The target is 5-hydroxyisourate hydrolase, an enzyme of uric acid breakdown. The site on it spans several strands and neighbouring loops, mixing nonpolar side chains with histidines and other polar groups. The binder is a 117-residue nanobody.

Target sequence: MKNNPITTHVLDTSLGKPASGITIELLVQQDNKWRLLSSAVTNEDGRITDWQDNTWYQEKVDEQLFGTYKIVFLLEPYWQQQNLTAFYPSVDINFKLEDTRHHHIPLLLSPYGYSTYRGS

Starting nanobody: QLQLVESGGGLVQAGGSMRLSCAASGFTNIVLIGWHRQAPGKQRELVAKIFLGSPYYDDSVKGRFTISRDNTKNTVYLQMNSLKVEDTAVYYCAAIDDVDDDIRQYWGQGTQVTVSS

This is the structural model for those sequences.
Amino acid sequence: MKNNPITTHVLDTSLGKPASGITIELLVQQDNKWRLLSSAVTNEDGRITDWQDNTWYQEKVDEQLFGTYKIVFLLEPYWQQQNLTAFYPSVDINFKLEDTRHHHIPLLLSPYGYSTYRGS
Amino acid sequence: QLQLVESGGGLVQAGGSMRLSCAASGFTNIVLIGWHRQAPGKQRELVAKIFLGSPYYDDSVKGRFTISRDNTKNTVYLQMNSLKVEDTAVYYCAAIDDVDDDIRQYWGQGTQVTVSS
């Protein structure tokens, strides 16, 4: 059983705590189109345990996964739950998977700003 | 034990200068460290941060405040020049530590800065 190769962690930097209940979509670029691979929802620690459908990586060797991906954070319900006005209804992050190492894509989130980087 | 300890706050006249310090202890891999402030009756707001080595400033303090970090001492500084009465607030140090993809944010206790006219 293979470990999840693409993970995330969402931290609300205005509150200083994990961002729970955020729907996240993962897409891969194929034939100049985005194809939805799966989705997940952040838990109380602001992480996903696994993608709802993990067959896209469990049934492939690591090098078959190389490509261009997009991770989409659907934020509007998160802001509405807090009765906040915020700038980002969603955040899309494109990245390349070009090696067999684990790819961690954290989101450091506030109502009017965000930052991301490649984790360890 | 992870700690952020602010120092350097106090009373200063408008137009004056002040330097805040934040000593960080117990952290493994700080990816973001900086300052927020909270004025009476207002929400806490970002002032300045260092994210992966790069400084960023809120528009209200650009050109007046400078953030810097001494990695050998695990200390971040906020040099505040040309202070205005509206800079009066409690200033909080904040840091985000990333240890094996486990990111957590920590706050200091805050230091009061009061700018008198």

Residues are numbered sequentially along each chain, with no antibody numbering scheme. The site includes target H9, L11, L108 and S115 on strands, and T13, R47, H104, P106, Y117 and S120 in loops.

Every structure and binding effect here comes from computation, not measurement. Each candidate is built on the best design so far, called the baseline, and compared with it.

## D98G

If we introduce D98G, does binding go down?

Result: Yes, predicted binding drops. In the binder's CDR3 loop, D98 hydrogen-bonds to target Y117 and rests against it. Glycine has no side chain and hardly reaches the tyrosine, which probably explains the loss.

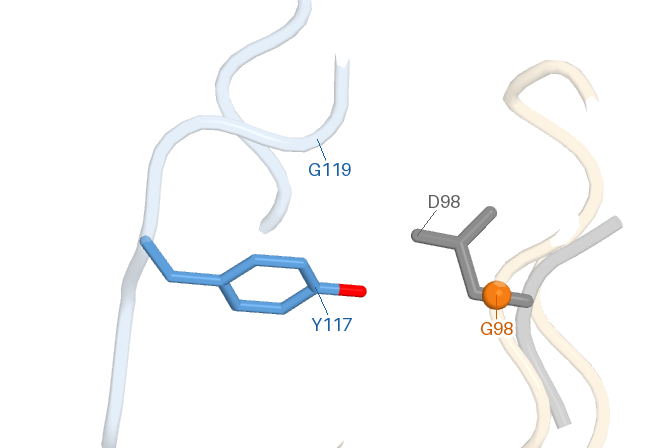
D98G near target Y117 and G119, with the old side chain in gray, the new in orange and target residues in blue. Here and below, any dashes link polar atoms that lie close in one sampled model; the discussion ignores those that don't recur across predictions.

## I103P

With I103P, is binding tightened or loosened?

Result: Loosened, in the model. I103 in CDR3 touches target H9 and P106, and its backbone hydrogen-bonds to H9. Proline, which lacks a backbone NH, still touches H9 but loses that bond and the P106 contact. Both losses may matter.

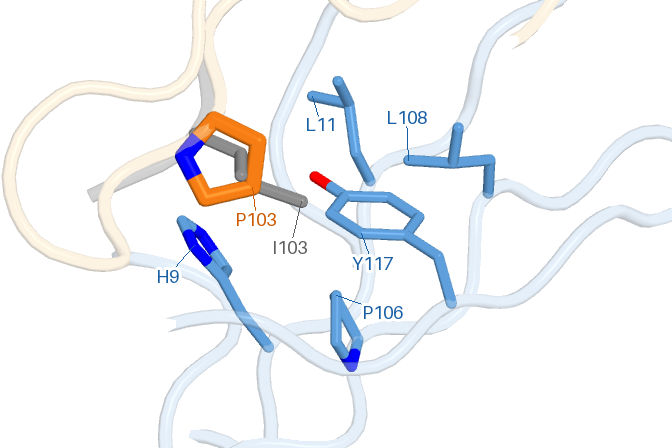
I103P among target H9, L11, P106, L108 and Y117.

## V31D

Is the binder improved by V31D?

Result: It appears not; predicted binding worsens sharply. V31 in CDR1 lies against target Y117. With aspartate there is no reliable pose to inspect, but a charge is plausibly a poor replacement for a nonpolar contact with that ring.

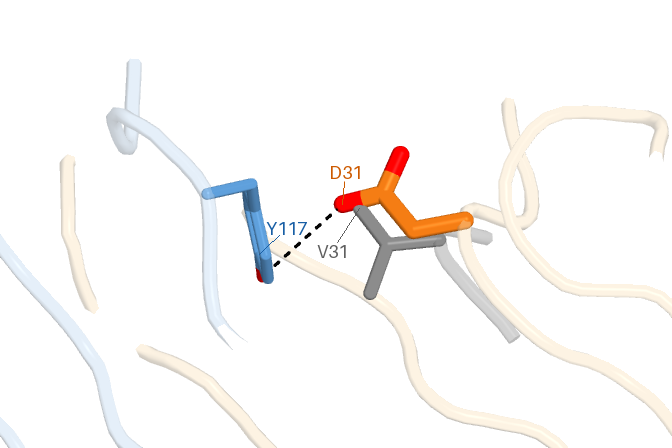
V31D beside target Y117.

## D98R and D100S

Would you expect D98R with D100S to destabilise the complex?

Result: Yes, it is predicted to be much less stable. In the baseline's CDR3, D98 bonds to target Y117, while D100 only grazes target S120. The candidate cannot be placed with confidence. Reversing the charge at 98 is a reasonable suspect, though neither substitution is isolated.

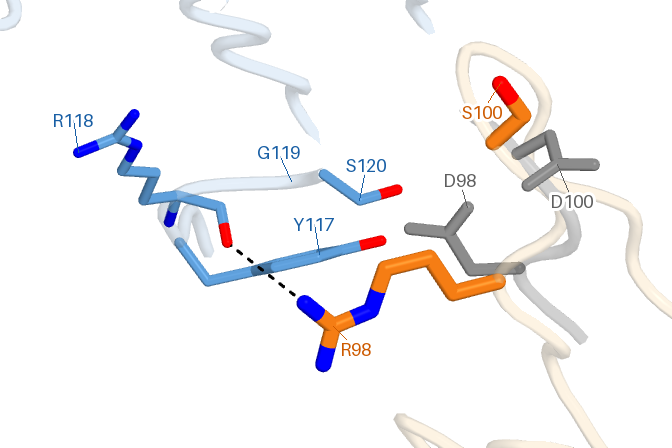
D98R and D100S with target Y117 through S120.

## I103V

Does binding go down if we introduce I103V?

Result: Yes, computed binding falls. Valine, one carbon smaller, keeps the contacts with target H9 and P106, backbone bond included. The cost may lie elsewhere: binder F51 leaves target L108, and binder D101 loses its hydrogen bonds to target S120.

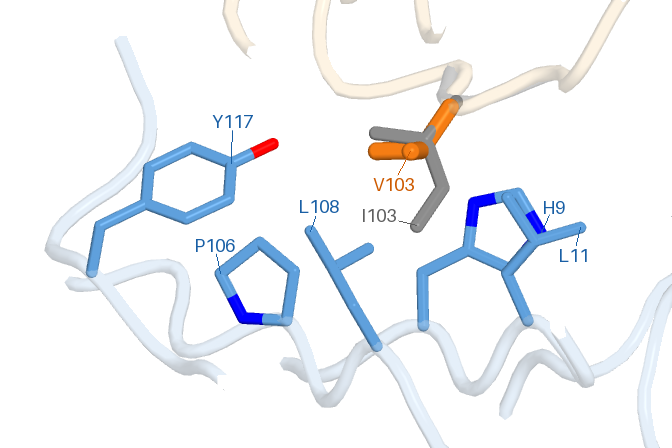
I103V with target H9, L11, P106, L108 and Y117.

## L52F and D101N

Do L52F and D101N together tighten or loosen binding?

Result: They are predicted to tighten it, and both enter the baseline. In CDR2, F52 meets target Y117 as leucine did, now with an aromatic ring. In CDR3, neutral N101 keeps contacts with target R47, H104 and the S120 backbone. It gives up hydrogen bonds to target H102 and the S120 side chain, but settles against S120 and bonds through its backbone to H9. Either substitution could supply the gain.

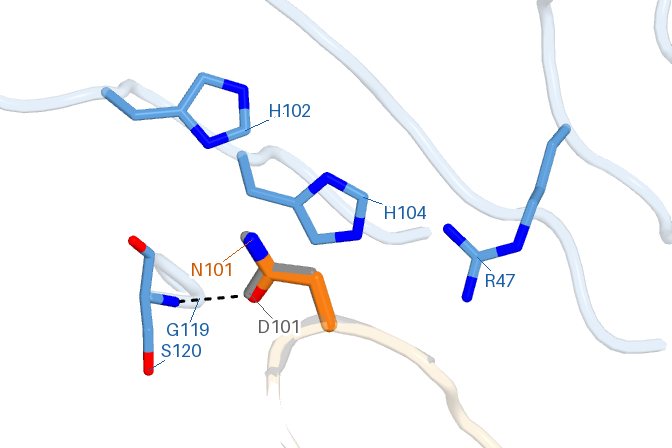
D101N among target R47, H102, H104, G119 and S120.

## F51E and N101S

Does F51E with N101S improve the binder?

Result: No, modelled binding is far weaker. F51 in CDR2 lies against target S115 and Y117, whereas glutamate offers only a hydrogen bond to S115. Binder S101 still bonds to target R47 and S120, and trades a bond to H9 for one to H104. Lost aromatic packing may be the larger problem, but the two effects are entangled.

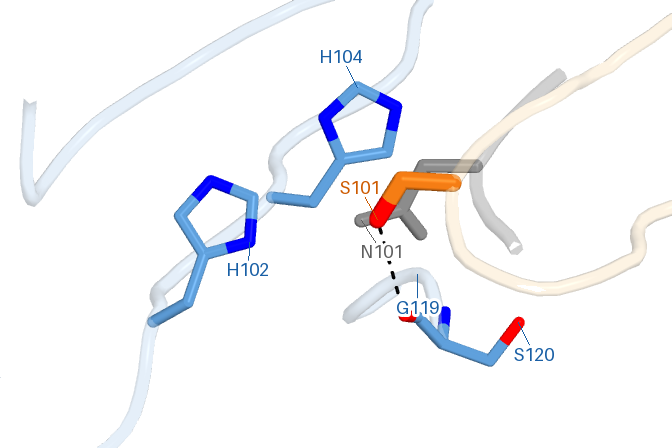
N101S near target H102, H104, G119 and S120.

## N101Y

Should we expect N101Y to destabilise the complex?

Result: Yes, predicted stability falls steeply. Tyrosine spreads across target H102, H104, G119 and S120. However, the position loses its backbone bonds to target H9 and R47 and its side-chain bond to the S120 backbone. The bulky ring seems to disturb this polar network.

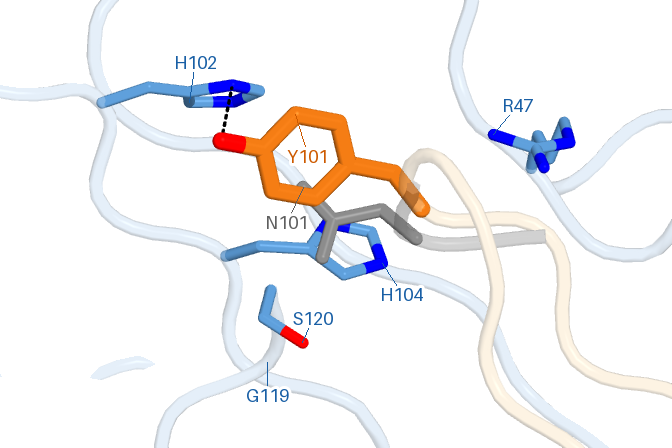
N101Y with target R47, H102, H104, G119 and S120.

## I96W and Q105Y

If we introduce I96W and Q105Y, does binding drop?

Result: Yes, the predicted drop is large. In CDR3, I96 nestles against target L11 and L108, and Q105 hydrogen-bonds to the backbone of target T13. No dependable pose emerges for the candidate, so crowding by the two large rings is only a guess.

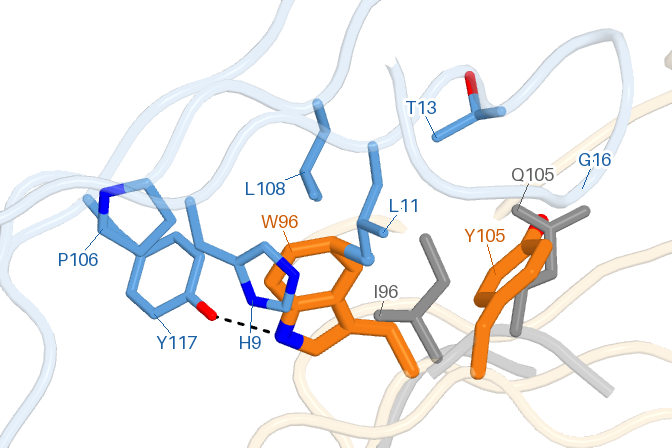
I96W and Q105Y near target L11, T13, G16 and L108.

## V31I and F52L

With V31I and F52L, is binding tighter or looser?

Result: Seemingly neither; the prediction is about the same, so the baseline stays. Both binder positions remain nonpolar and in contact with target Y117. That hints that F52 contributes little to the earlier gain, although V31I could be compensating for its removal.

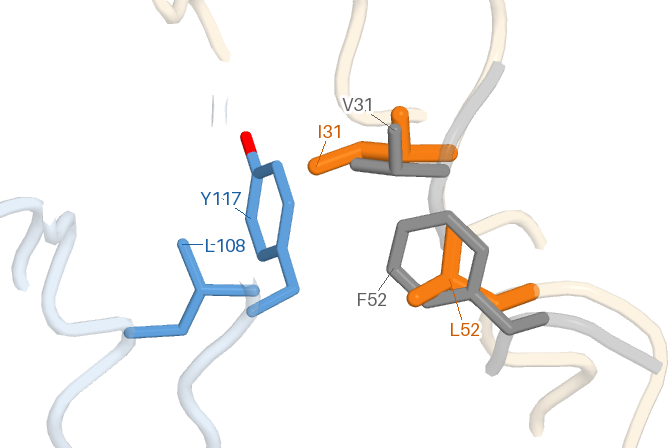
V31I and F52L beside target L108 and Y117.

## Q105Y

Is the binder improved by Q105Y alone?

Result: No, computed binding is much worse. Tyrosine touches target T13 and G16 as glutamine does, but lacks the amide's hydrogen bond to the T13 backbone. Binder N101 and I103 also lose their backbone bonds to target H9, suggesting that the disturbance spreads along CDR3.

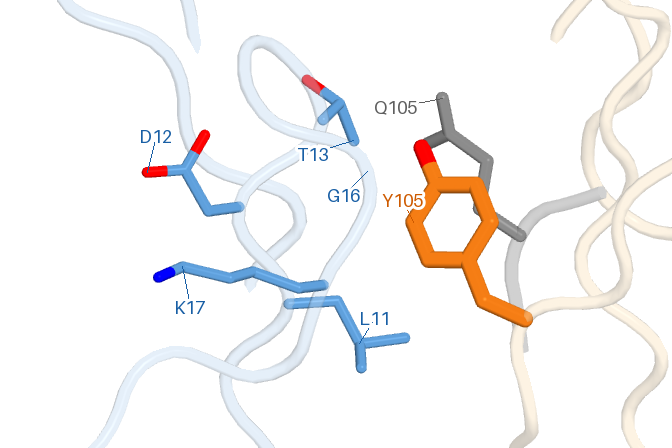
Q105Y among target L11, D12, T13, G16 and K17.

## I103M

Would you expect I103M to destabilise the complex?

Result: No, it is predicted to stabilise it, and M103 joins the baseline. Isoleucine at this stage touches target H9 and L11. Methionine keeps both, along with the backbone bond to H9, and also reaches target P106, L108 and Y117. Its longer, flexible side chain appears to fill this largely nonpolar patch better.

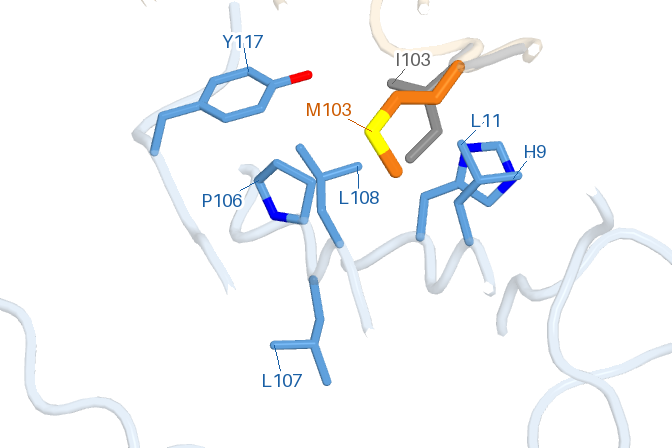
I103M with target H9, L11, P106, L108 and Y117.

## N101G

If we introduce N101G, does binding go down?

Result: Yes, modelled binding declines. Glycine makes backbone hydrogen bonds to target H9, R47 and H104. Gone are asparagine's packing against target H104, G119 and S120 and its bond to the S120 backbone, so backbone bonds alone seem insufficient.

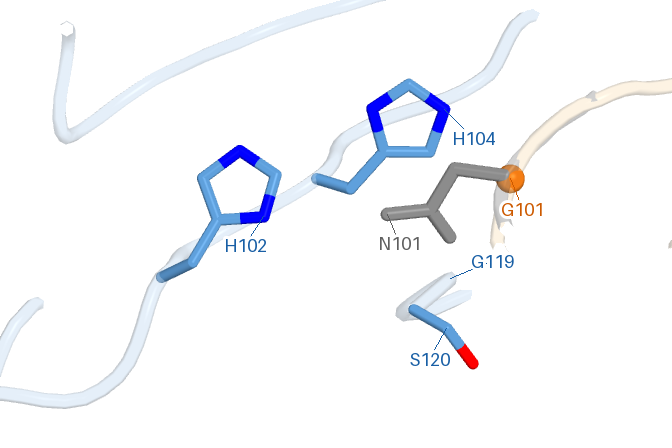
N101G beside target H102, H104, G119 and S120.

## Q105Y alongside M103

With M103 now in the binder, does Q105Y tighten or loosen binding?

Result: It loosens predicted binding. Tyrosine now lies against target L11, G16 and K17, and binder L32, H36 and K49 pick up contacts. As before, glutamine's bond to the backbone of target T13 is missing, a likely common cause.

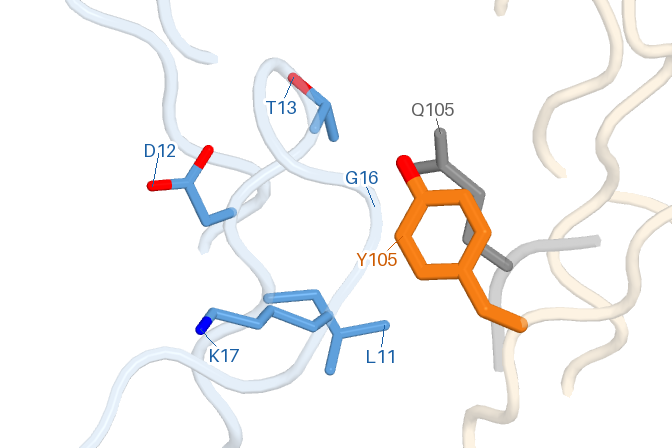
Q105Y near target L11, D12, T13, G16 and K17.

## D98K

Does D98K improve the binder?

Result: It appears not; predicted binding is far weaker. Lysine still touches target Y117 but loses aspartate's hydrogen bond, and binder V31 loses its Y117 contact too. Together with the glycine result, this suggests that position 98 needs a short hydrogen-bond acceptor.

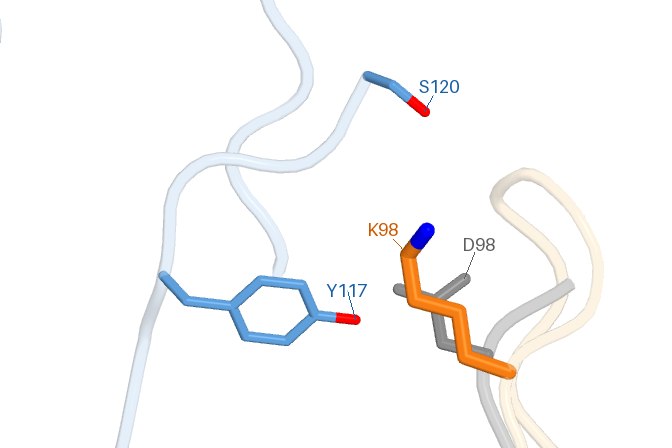
D98K with target Y117 and S120.

## V31L and F51T

Would V31L with F51T destabilise the complex?

Result: Yes, greatly, according to the model. Binder L31 keeps target Y117 and adds L108. Binder F51 covers target L108, S115 and Y117, while the smaller threonine only skims S115. Removing that ring again looks costly, though again a second substitution shares the suspicion.

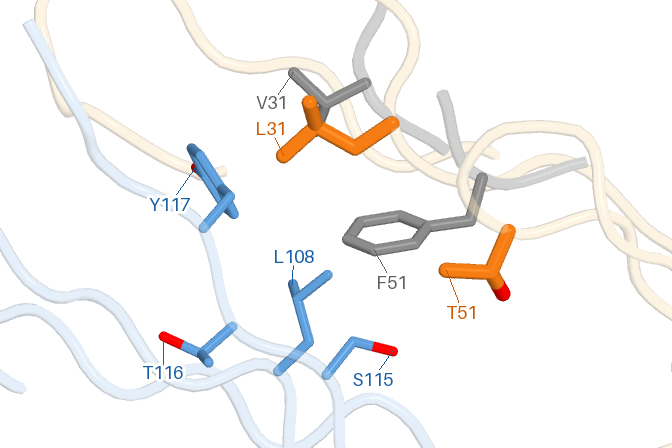
F51T and V31L among target L108, S115, T116 and Y117.

## V31W

Does binding fall if we introduce V31W?

Result: Yes, predicted binding falls a long way. Tryptophan touches target Y117 just as valine does, so the contacts do not explain the loss. It may simply be too large for this CDR1 position.

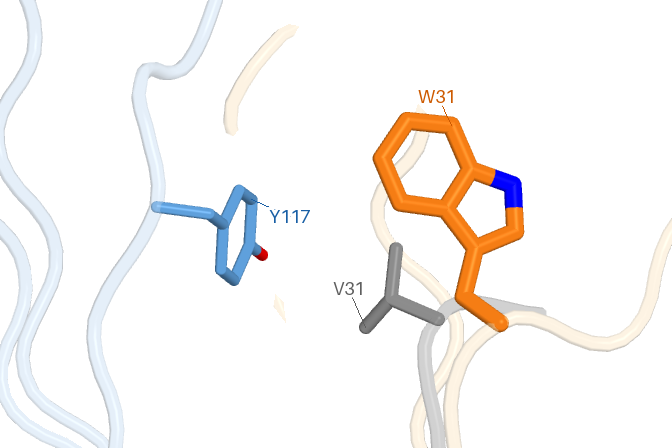
V31W next to target Y117.

## I96V

With I96V, is binding tightened or loosened?

Result: Tightened, by the look of the prediction, and V96 joins the baseline. Both side chains meet target L11 and L108, so the contacts offer no explanation. Perhaps the smaller one fits more easily near binder M103, which shares those leucines.

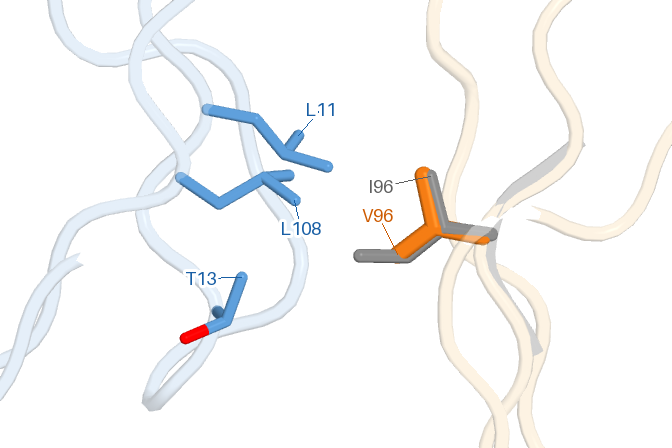
I96V beside target L11, T13 and L108.

## M103I

Is the binder improved by M103I, now that it carries V96?

Result: No, computed binding worsens. Isoleucine retains target H9, L11 and P106 but falls short of L108 and Y117, and binder V96 also loses target L108. This supports the idea that methionine's reach matters.

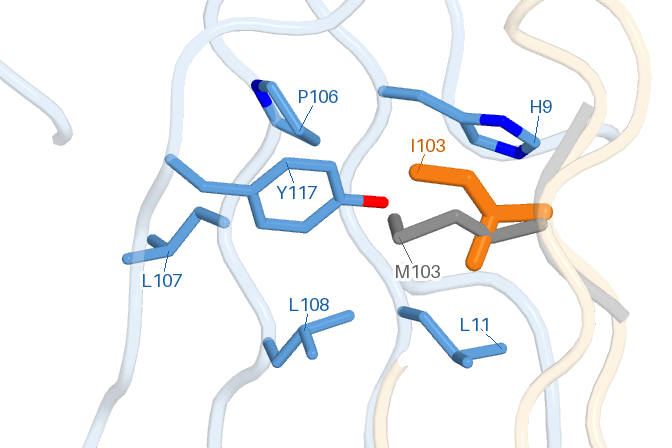
M103I among target H9, L11, P106, L108 and Y117.

## What this target wants

The best design carries L52F, I96V, D101N and I103M. It has a confidently modelled interface and is predicted to bind far better than the starting nanobody.

Final sequence: QLQLVESGGGLVQAGGSMRLSCAASGFTNIVLIGWHRQAPGKQRELVAKIFFGSPYYDDSVKGRFTISRDNTKNTVYLQMNSLKVEDTAVYYCAAVDDVDNDMRQYWGQGTQVTVSS

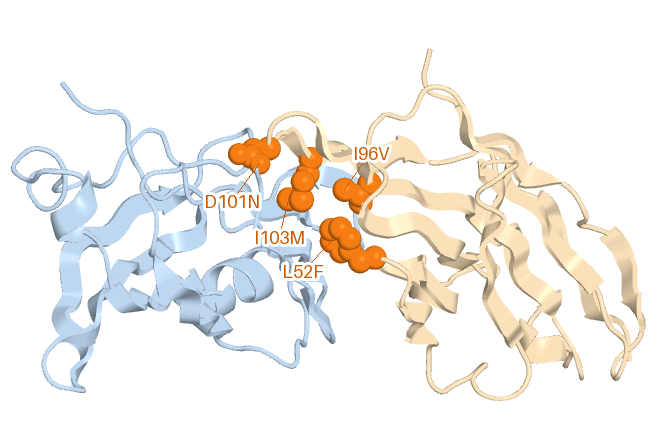
The final complex, with the target in pale blue, the binder in pale orange and side chains that differ from the start as orange spheres.

The predictions favor well-sized nonpolar side chains over target L11 and L108: a compact valine at binder position 96 and a long, flexible methionine at 103, its backbone bonded to target H9. Shorter side chains and proline fare worse at 103.

Around target Y117, they favor aspartate at binder position 98, a modest nonpolar residue at 31 and probably phenylalanine at 51, whose replacements appear only in pairs. Position 52 seems to accept phenylalanine or leucine. At the polar parts of the site they favor amides, with binder N101 bonding to the backbone of target S120 and binder Q105 to that of target T13.

They argue against aspartate or tryptophan at binder position 31, a positive charge at 98, glycine at 98 or 101, and tyrosine at 101 or 105. At those last two positions, a larger ring does not appear to repay the hydrogen bonds it displaces.